Biochemist: The target is an OmpH family outer membrane protein from Leucothrix: MLYRSLSVAIIVLLSWFTYASMQSNQQIKQQLSLLQSQFGQNVEPLVEKQLLMNEQMEQIRAYMTKQDQIAKEKKKVEASLSRQKQITALYATYSKVLKADALRGAKKYPEASALLKGTKKEIWKAGDLYKEHQKSLRGLMQTIDALVNAWNAKDGSKNAAKVYNTLDKVLQDKSK

The starting binder is a nanobody: EVQLVESGGGLVQAGGSLRLSCVASGIPFYKGLSAWYRQPPGNERDWVATIHRRSTAYADSVKGRFTVSRDNAKNTLYLQMNSLEPEDTATYYCWDESKSIWGQGTLVTVSS

Predicted structure:
Amino acid sequence: MLYRSLSVAIIVLLSWFTYASMQSNQQIKQQLSLLQSQFGQNVEPLVEKQLLMNEQMEQIRAYMTKQDQIAKEKKKVEASLSRQKQITALYATYSKVLKADALRGAKKYPEASALLKGTKKEIWKAGDLYKEHQKSLRGLMQTIDALVNAWNAKDGSKNAAKVYNTLDKVLQDKSK
Amino acid sequence: EVQLVESGGGLVQAGGSLRLSCVASGIPFYKGLSAWYRQPPGNERDWVATIHRRSTAYADSVKGRFTVSRDNAKNTLYLQMNSLEPEDTATYYCWDESKSIWGQGTLVTVSS
């Protein structure tokens, strides 16, 4: 009688253990399937987003490189333009001195003196731009004042040769 | 010893062109200032154009129509006159600053 009760208890316990183990295996399979689904839904789109962001970063990098090249060329063109404007302004001043001296030669003294006086500002500024010629260019201020005074007194005996020869020398040195 | 000889003047119709030449002897043009002046009939001599080395200047009445140039190898100064008007009628003189000398002049007559 005791032997039968113990055998039934053992069979019941084994059956219960087998059933519990099968339930645990199914819960593990469900958790693995859920984890696989979460990985596919959450991680795979992040990898695609990373690849797209890397592609966009390459496009941005290429754009920034191109903008840097354009900025470099712009600075180069601006510097060349500034140099050409300075040379052109000094040539225009040189031409004005030639015109003033020709007006003196034609005895048009008011026009000659006014035009020559008008060149002083640009000649002074040229002394800042052409430092190696600063002394000679700024020395012309006294020369121009003396010529303007002489021409205003209808004394055309003195020409502007010192002025236009100095400007020619500066431009020869700088236009090479 | 030093001479300036102008040539190339003549009669031309309004709107026409002429090129004046000034040949120098005894001086090199390229070292100094050279100029063209003109004297209209019954009027005073008036400035036209100046060249000094590679820079030029023009009277307002001729700017854009006249061009002064120099051929250093031929020691010759030129005045190219385009779009001539009757008011350009004058005797044209070459001037050299270094010797303060004039040429004898060349007459330009522009008819309407």
């Amino acid at each position: 009688m005791l032997y039968r009760s113990l055998s039934v208890a053992i069979i019941v316990l084994l059956s219960w253990f087998t059933y519990a183990s099968m339930q645990s295996n199914q819960q593990i399979k469900q958790q693995l399937s859920l984890l696989q689904s979460q990985f596919g839904q959450n991680v795979e789109p992040l990898v695609e987003k990373q690849l797209l962001m890397n592609e966009q970063m390459e496009q941005i990098r290429a754009y920034m490189t191109k903008q840097d090249q354009i900025a470099k060329e712009k600075k180069k063109v601006e510097a060349s333009l500034s140099r050409q404007k300075q040379i052109t302004a000094l040539y225009a001043t040189y031409s004005k001195v030639l015109k003033a001296d020709a007006l003196r030669g034609a005895k048009k003294y008011p026009e000659a003196s006014a035009l020559l006086k008008g060149t002083k500002k640009e000649i002074w500024k040229a002394g800042d731009l052409y430092k190696e010629h600063q002394k000679s260019l700024r020395g012309l201020m006294q020369t121009i004042d003396a010529l303007v005074n002489a021409w205003n007194a209808k004394d055309g005996s003195k020409n502007a040769a010192k002025v236009y020869n100095t400007l020619d020398k500066v431009l020869q040195d700088k236009s090479k | 010893e030093v001479q300036l000889v102008e040539s190339g003047g003549g009669l031309v119709q309004a709107g026409g062109s002429l090129r004046l030449s000034c040949v120098a002897s005894g001086i090199p043009f390229y070292k100094g200032l050279s100029a063209w002046y003109r004297q209209p009939p019954g009027n005073e001599r008036d400035w036209v154009a100046t060249i000094h080395r590679r820079s030029t200047a023009y009277a307002d009445s001729v700017k854009g129509r006249f061009t002064v140039s120099r051929d250093n190898a031929k020691n010759t100064l030129y005045l190219q006159m385009n779009s001539l008007e009757p008011e350009d009628t004058a005797t044209y003189y070459c001037w050299d600053e270094s010797k303060s000398i004039w040429g004898q002049g060349t007459l330009v007559t522009v008819s309407s």

Structural biologist: Every structure and outcome we discuss is a computed prediction rather than a measurement.

Biochemist: Numbering sequentially along each chain, take R54N+T56P in the binder's CDR2. Arg54 rests against target Gln172, and Thr56 makes a backbone hydrogen bond to target Ser95. Does the pair make the binder stick better?

Structural biologist: No, predicted binding is far worse, and no reliable pose emerges. Proline restricts the backbone and lacks an amide hydrogen, so it might disturb the loop, but this design cannot separate the two substitutions.

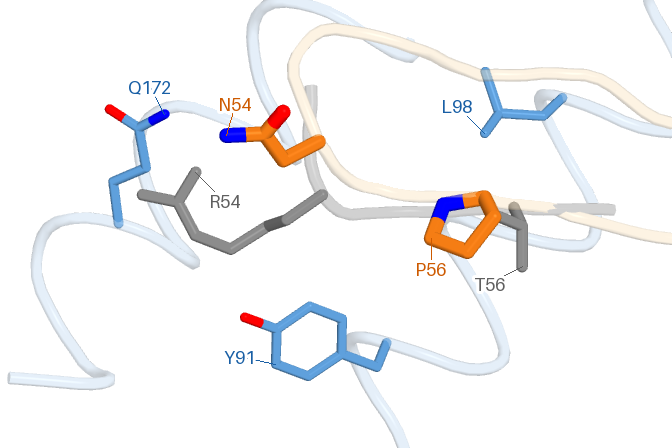
R54N+T56P near target Tyr91, Leu98 and Gln172, with old side chains gray, new ones orange and target residues blue. Here and below, any dashes link polar atoms that lie close in one sampled model; some don't hold up in repeat predictions, and the text doesn't count them.

Biochemist: Does T56M alone, at that backbone contact with target Ser95, favour or disfavour binding?

Structural biologist: It disfavours binding in the prediction. Met56 keeps the backbone hydrogen bond, so the contacts don't explain the loss. Perhaps the branched threonine supports the local backbone shape better.

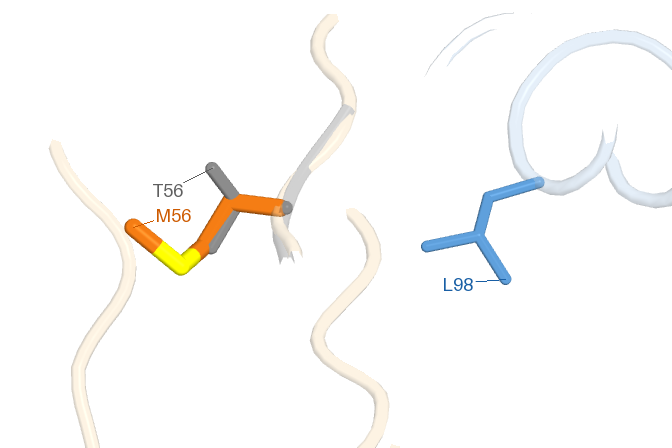
T56M beside target Leu98.

Biochemist: R54K changes the arginine lying against target Gln172 to lysine. Is binding worse or better?

Structural biologist: Far worse, as modelled, and the binder has no dependable placement. Positive charge alone seems insufficient here; arginine's reach or its flat guanidinium group may matter.

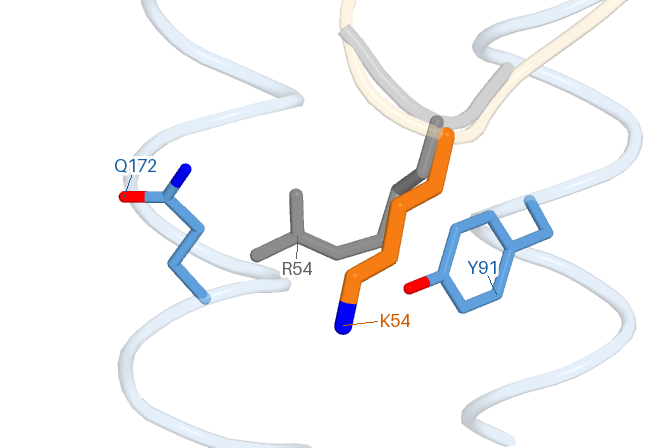
R54K overlaid on the parent pose, with target Tyr91 and Gln172.

Biochemist: Binder His52 hydrogen-bonds to target Tyr94 and Asn165 and nestles against Leu98, Tyr164 and Asn165. Summarise the binding consequence of H52R.

Structural biologist: Greatly reduced predicted binding, with no trustworthy complex. A compact ring suits a site that asks for both packing and hydrogen bonds, and arginine is probably too long for it.

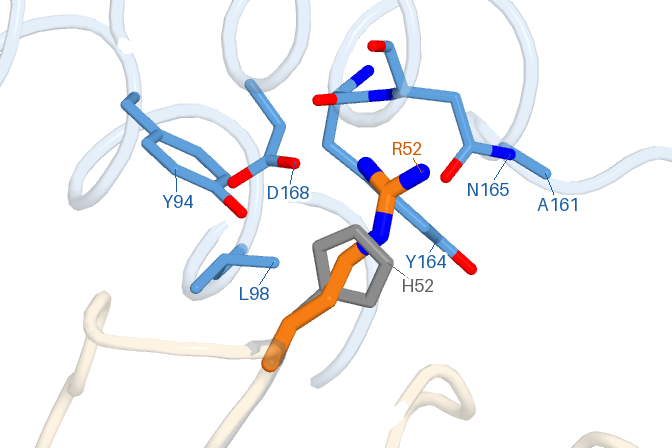
H52R overlaid on the parent pose, among target Tyr94, Leu98, Tyr164 and Asn165.

Biochemist: Thr50, also in CDR2, touches target Leu98. Does T50M tighten binding?

Structural biologist: No, it is expected to make binding much worse. There is no settled pose to inspect, but the longer methionine may not fit against the target helix.

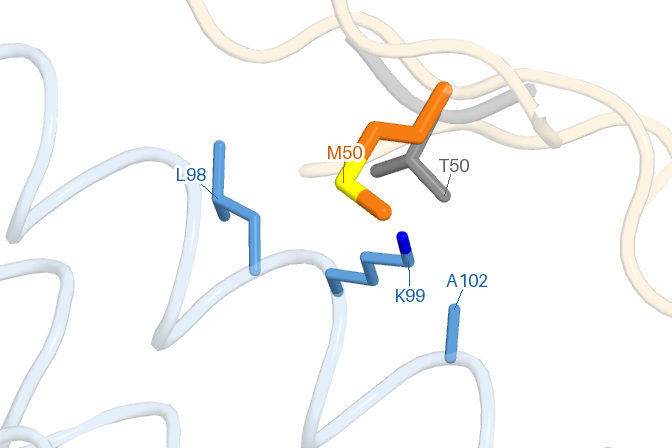
T50M with target Leu98, Lys99 and Ala102.

Biochemist: Ala57 in CDR2 sits against target Leu98 and Lys99. Comment on whether A57G favours or disfavours binding.

Structural biologist: It strongly disfavours predicted binding, leaving the binder's position uncertain. Glycine removes the methyl group and loosens the backbone, and either could weaken the packing.

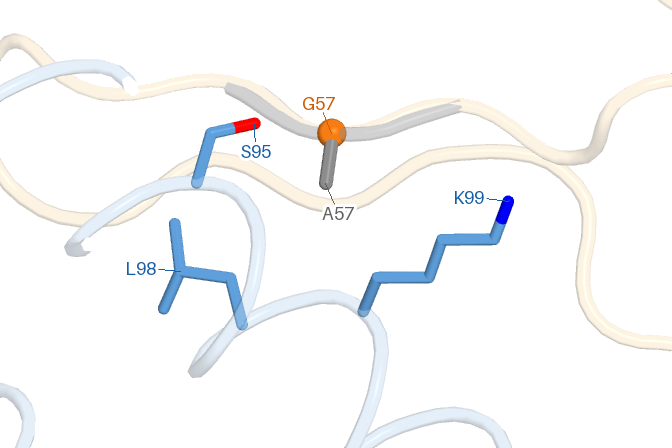
A57G overlaid on the parent pose, with target Ser95, Leu98 and Lys99.

Biochemist: Tyr30 in CDR1 has no consistent target contact, while Glu97 in CDR3 hydrogen-bonds to target Asn159. Is binding worse or better with Y30E+E97N?

Structural biologist: Neither; predicted binding is about unchanged, so the starting nanobody remains the parent sequence. Glu30 finds no steady partner either. Asn97 hydrogen-bonds to target Asp101, Arg104 and Tyr164 and lies against Asn159.

Elsewhere, binder Tyr37 meets target Ala102 and Gly105, and binder His52 meets target Asp168, while binder Thr56 and Ala57 lose their respective contacts with target Ser95 and Lys99. The gains and losses may cancel, or one substitution may offset the other.

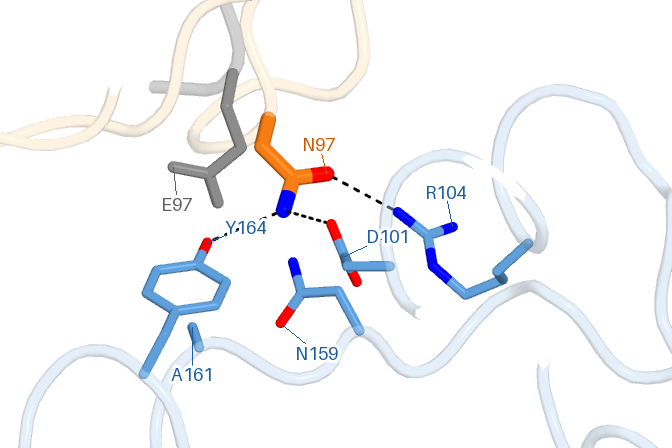
E97N with target Asp101, Arg104, Asn159 and Tyr164.

Biochemist: H52L replaces the binder histidine that bonds to target Tyr94 and Asn165. What is the consequence for binding?

Structural biologist: Sharply reduced binding in the model, without a credible pose. Leucine can pack, but its side chain cannot hydrogen-bond. Since arginine also fares badly, the site probably needs histidine's shape and polarity together.

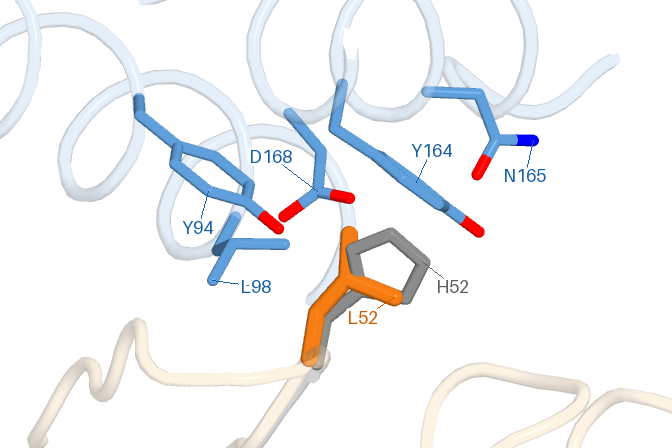
H52L overlaid on the parent pose, among target Tyr94, Leu98, Tyr164 and Asn165.

Biochemist: Ser55 in CDR2 touches target Tyr94, and binder Glu97 has its hydrogen bond to target Asn159. Does S55K+E97N make the binder stick better?

Structural biologist: Yes, it improves predicted binding, and this design becomes the parent sequence. Lys55 lies along target Tyr94, Ser95 and Leu98, plausibly using its long hydrocarbon stem. Asn97 again hydrogen-bonds to target Asp101, Arg104 and Tyr164, and has both packing and a backbone hydrogen bond with Asn159. A neutral amide can donate and accept hydrogen bonds, which may suit this mixed-charge patch better than glutamate does.

Binder Tyr37 and His52 gain contacts with target Gly105 and Asp168, respectively. The links from binder Thr56 to target Ser95 and from binder Ala57 to target Lys99 disappear, and binder Lys63 comes near the like-charged Lys99. Neither substitution appears alone, so the credit belongs to the pair.

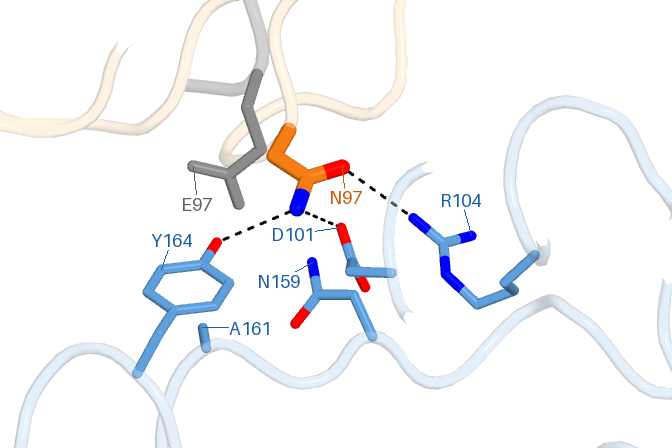
E97N among target Asp101, Arg104, Asn159 and Tyr164.

Biochemist: Binder Asn97 now engages target Asp101, Arg104, Asn159 and Tyr164. Does N97Q favour or disfavour binding?

Structural biologist: It heavily disfavours computed binding, and no clear binding mode remains. Glutamine carries the same amide one methylene farther out, which probably misaligns the hydrogen bonds.

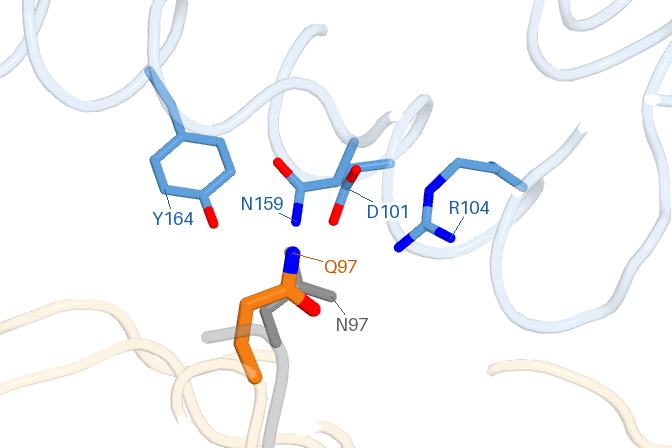
N97Q with target Asp101, Arg104, Asn159 and Tyr164.

Biochemist: Is binding worse or better with N97L, which puts a similarly shaped side chain among those same partners?

Structural biologist: Far worse by prediction, again with no reliable pose. Leucine presumably leaves the target's polar groups without their side-chain partner, suggesting that shape alone is not enough.

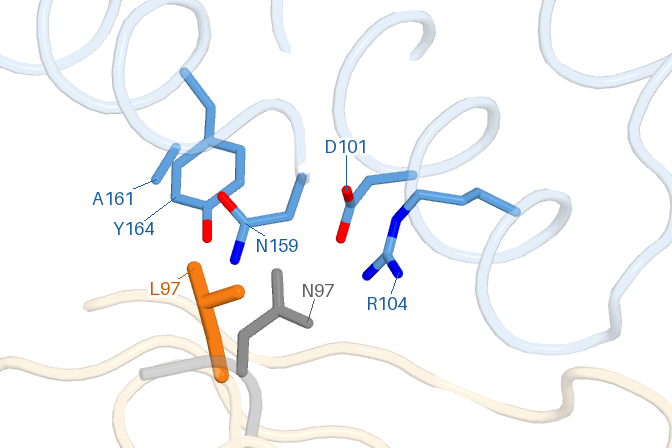
N97L overlaid on the parent pose, with target Asp101, Arg104, Asn159 and Tyr164.

Biochemist: In this parent sequence, Arg54 only grazes target Gln172, while Asn97 holds its hydrogen-bond network. Summarise the effect of R54D+N97G.

Structural biologist: Greatly reduced modelled binding, with the complex poorly defined. Glycine deletes the amide and aspartate reverses a charge. Both positions are sensitive to single substitutions, so either change could be responsible.

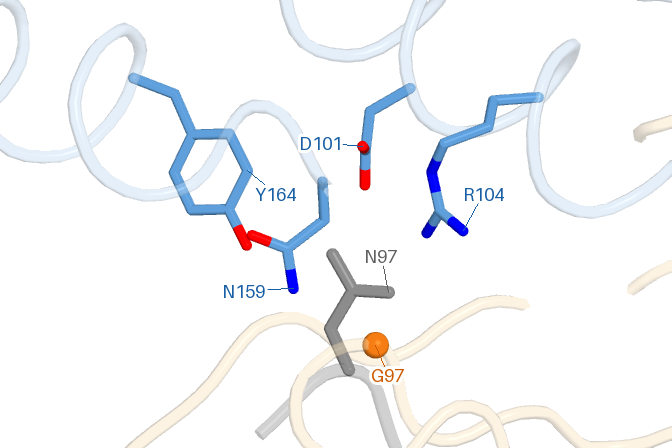
N97G with target Asp101, Arg104, Asn159 and Tyr164.

Biochemist: Arg53 in CDR2 leans on target Asp168 and forms a salt bridge with it. Does R53W strengthen binding?

Structural biologist: No, predicted binding is much worse, and the binder cannot be placed with confidence. The likely cost is losing the salt bridge and setting a bulky, uncharged ring beside a carboxylate.

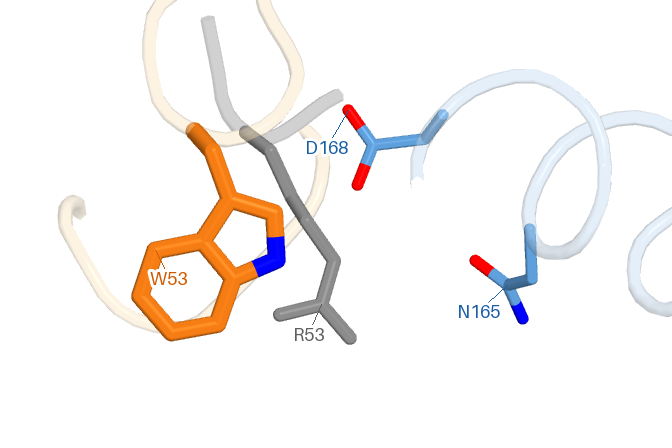
R53W near target Asn165 and Asp168.

Biochemist: Leu33 in CDR1 lies against target Tyr164. Does L33I favour or disfavour binding?

Structural biologist: It strongly disfavours binding in the model, which gives no firm pose. Isoleucine is the same size but branches closer to the backbone, which may spoil the fit against the aromatic ring.

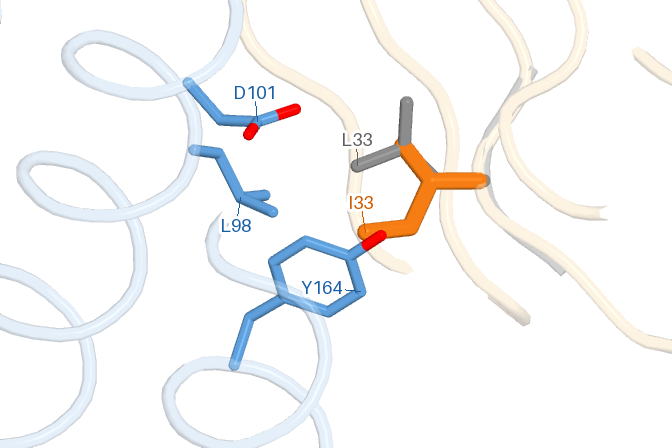
L33I overlaid on the parent pose, with target Leu98, Asp101 and Tyr164.

Biochemist: Ser98 in the binder's CDR3 makes no lasting contact with the target. Is binding worse or better with S98E?

Structural biologist: Better, as predicted, and S98E joins the parent sequence. Glu98 has no stable target contact either, so the contacts don't account for the gain. An effect on loop shape or longer-range electrostatics is possible.

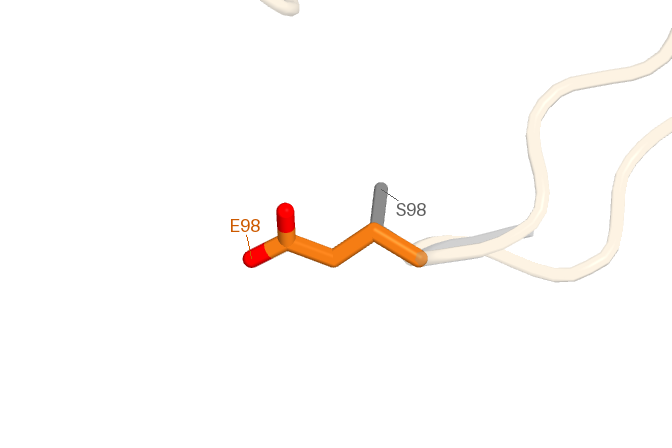
S98E, with no target residue close enough to be drawn.

Biochemist: Nearby binder Ser100 also lacks a regular target partner. Summarise the binding consequence of S100Q.

Structural biologist: Essentially unaltered predicted binding, so the parent sequence keeps serine. Gln100 does hydrogen-bond to the backbone of target Ser157, but that may only repay the cost of ordering a flexible side chain and displacing water.

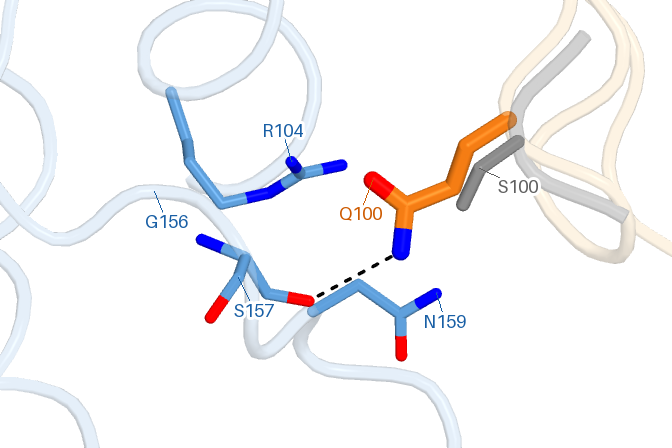
S100Q with target Arg104, Gly156, Ser157 and Asn159.

Biochemist: Binder Ala57 now only brushes target Leu98 and Lys99. Does A57V make the binder stick better?

Structural biologist: Yes, it improves computed binding and is carried forward. Val57 fits against target Ser95 and Leu98. Its extra methyl groups probably fill space along the helix, consistent with the loss when glycine removes the side chain.

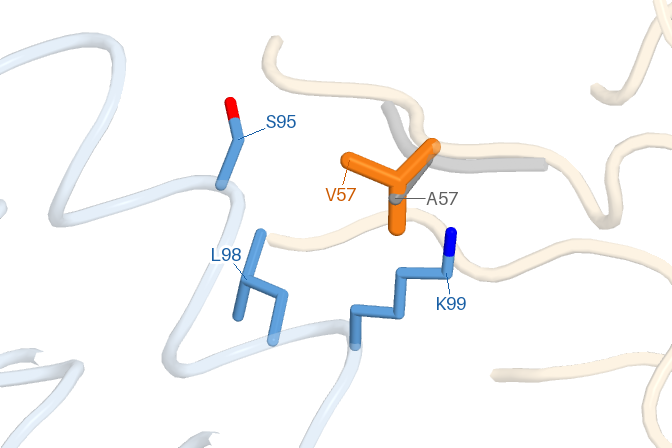
A57V with target Ser95, Leu98 and Lys99.

Biochemist: Which design is best overall?

Structural biologist: The one carrying S55K+A57V+E97N+S98E, which has a confidently modelled interface and is predicted to bind far better than the start: EVQLVESGGGLVQAGGSLRLSCVASGIPFYKGLSAWYRQPPGNERDWVATIHRRKTVYADSVKGRFTVSRDNAKNTLYLQMNSLEPEDTATYYCWDNEKSIWGQGTLVTVSS

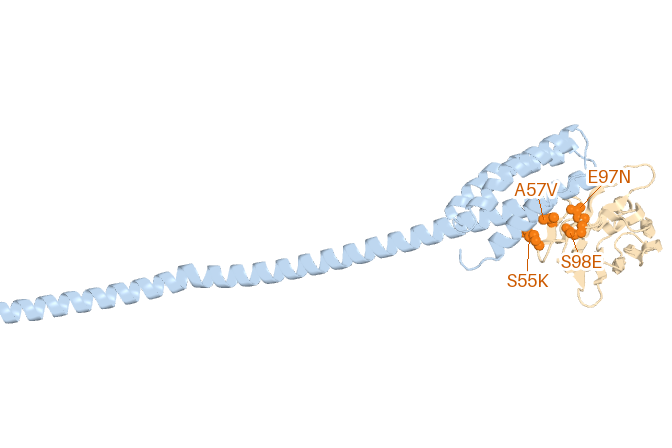
The final complex, with the target pale blue, the binder pale orange and the side chains of S55K+A57V+E97N+S98E as orange spheres.

Biochemist: What does this target want from a binder?

Structural biologist: The predictions favour close packing on its helices, combined with precisely placed polar groups. In CDR2, that means histidine at 52 among target Tyr94, Leu98, Tyr164 and Asn165, and arginine at 53 opposite target Asp168. They also favour a compact hydrophobic valine at 57 against target Ser95 and Leu98. Lysine at 55 extends that packing, and is favoured together with asparagine at 97 in CDR3, whose short amide meets target Asp101, Arg104 and Tyr164.

Binder Leu33 supplies hydrophobic contact with target Tyr164. In the framework, aromatic Tyr37 and Trp47 cover the area around target Ala102, and acidic Asp46 pairs with target Lys108. Glutamate at binder position 98 is favoured without an evident contact.

The predictions argue against lengthening the amide at binder position 97 or making it nonpolar, against glycine at 57, and against methionine at 50 or 56. They also favour leaving binder Leu33, His52, Arg53 and Arg54 alone, since even substitutions as conservative as L33I and R54K carry large predicted losses.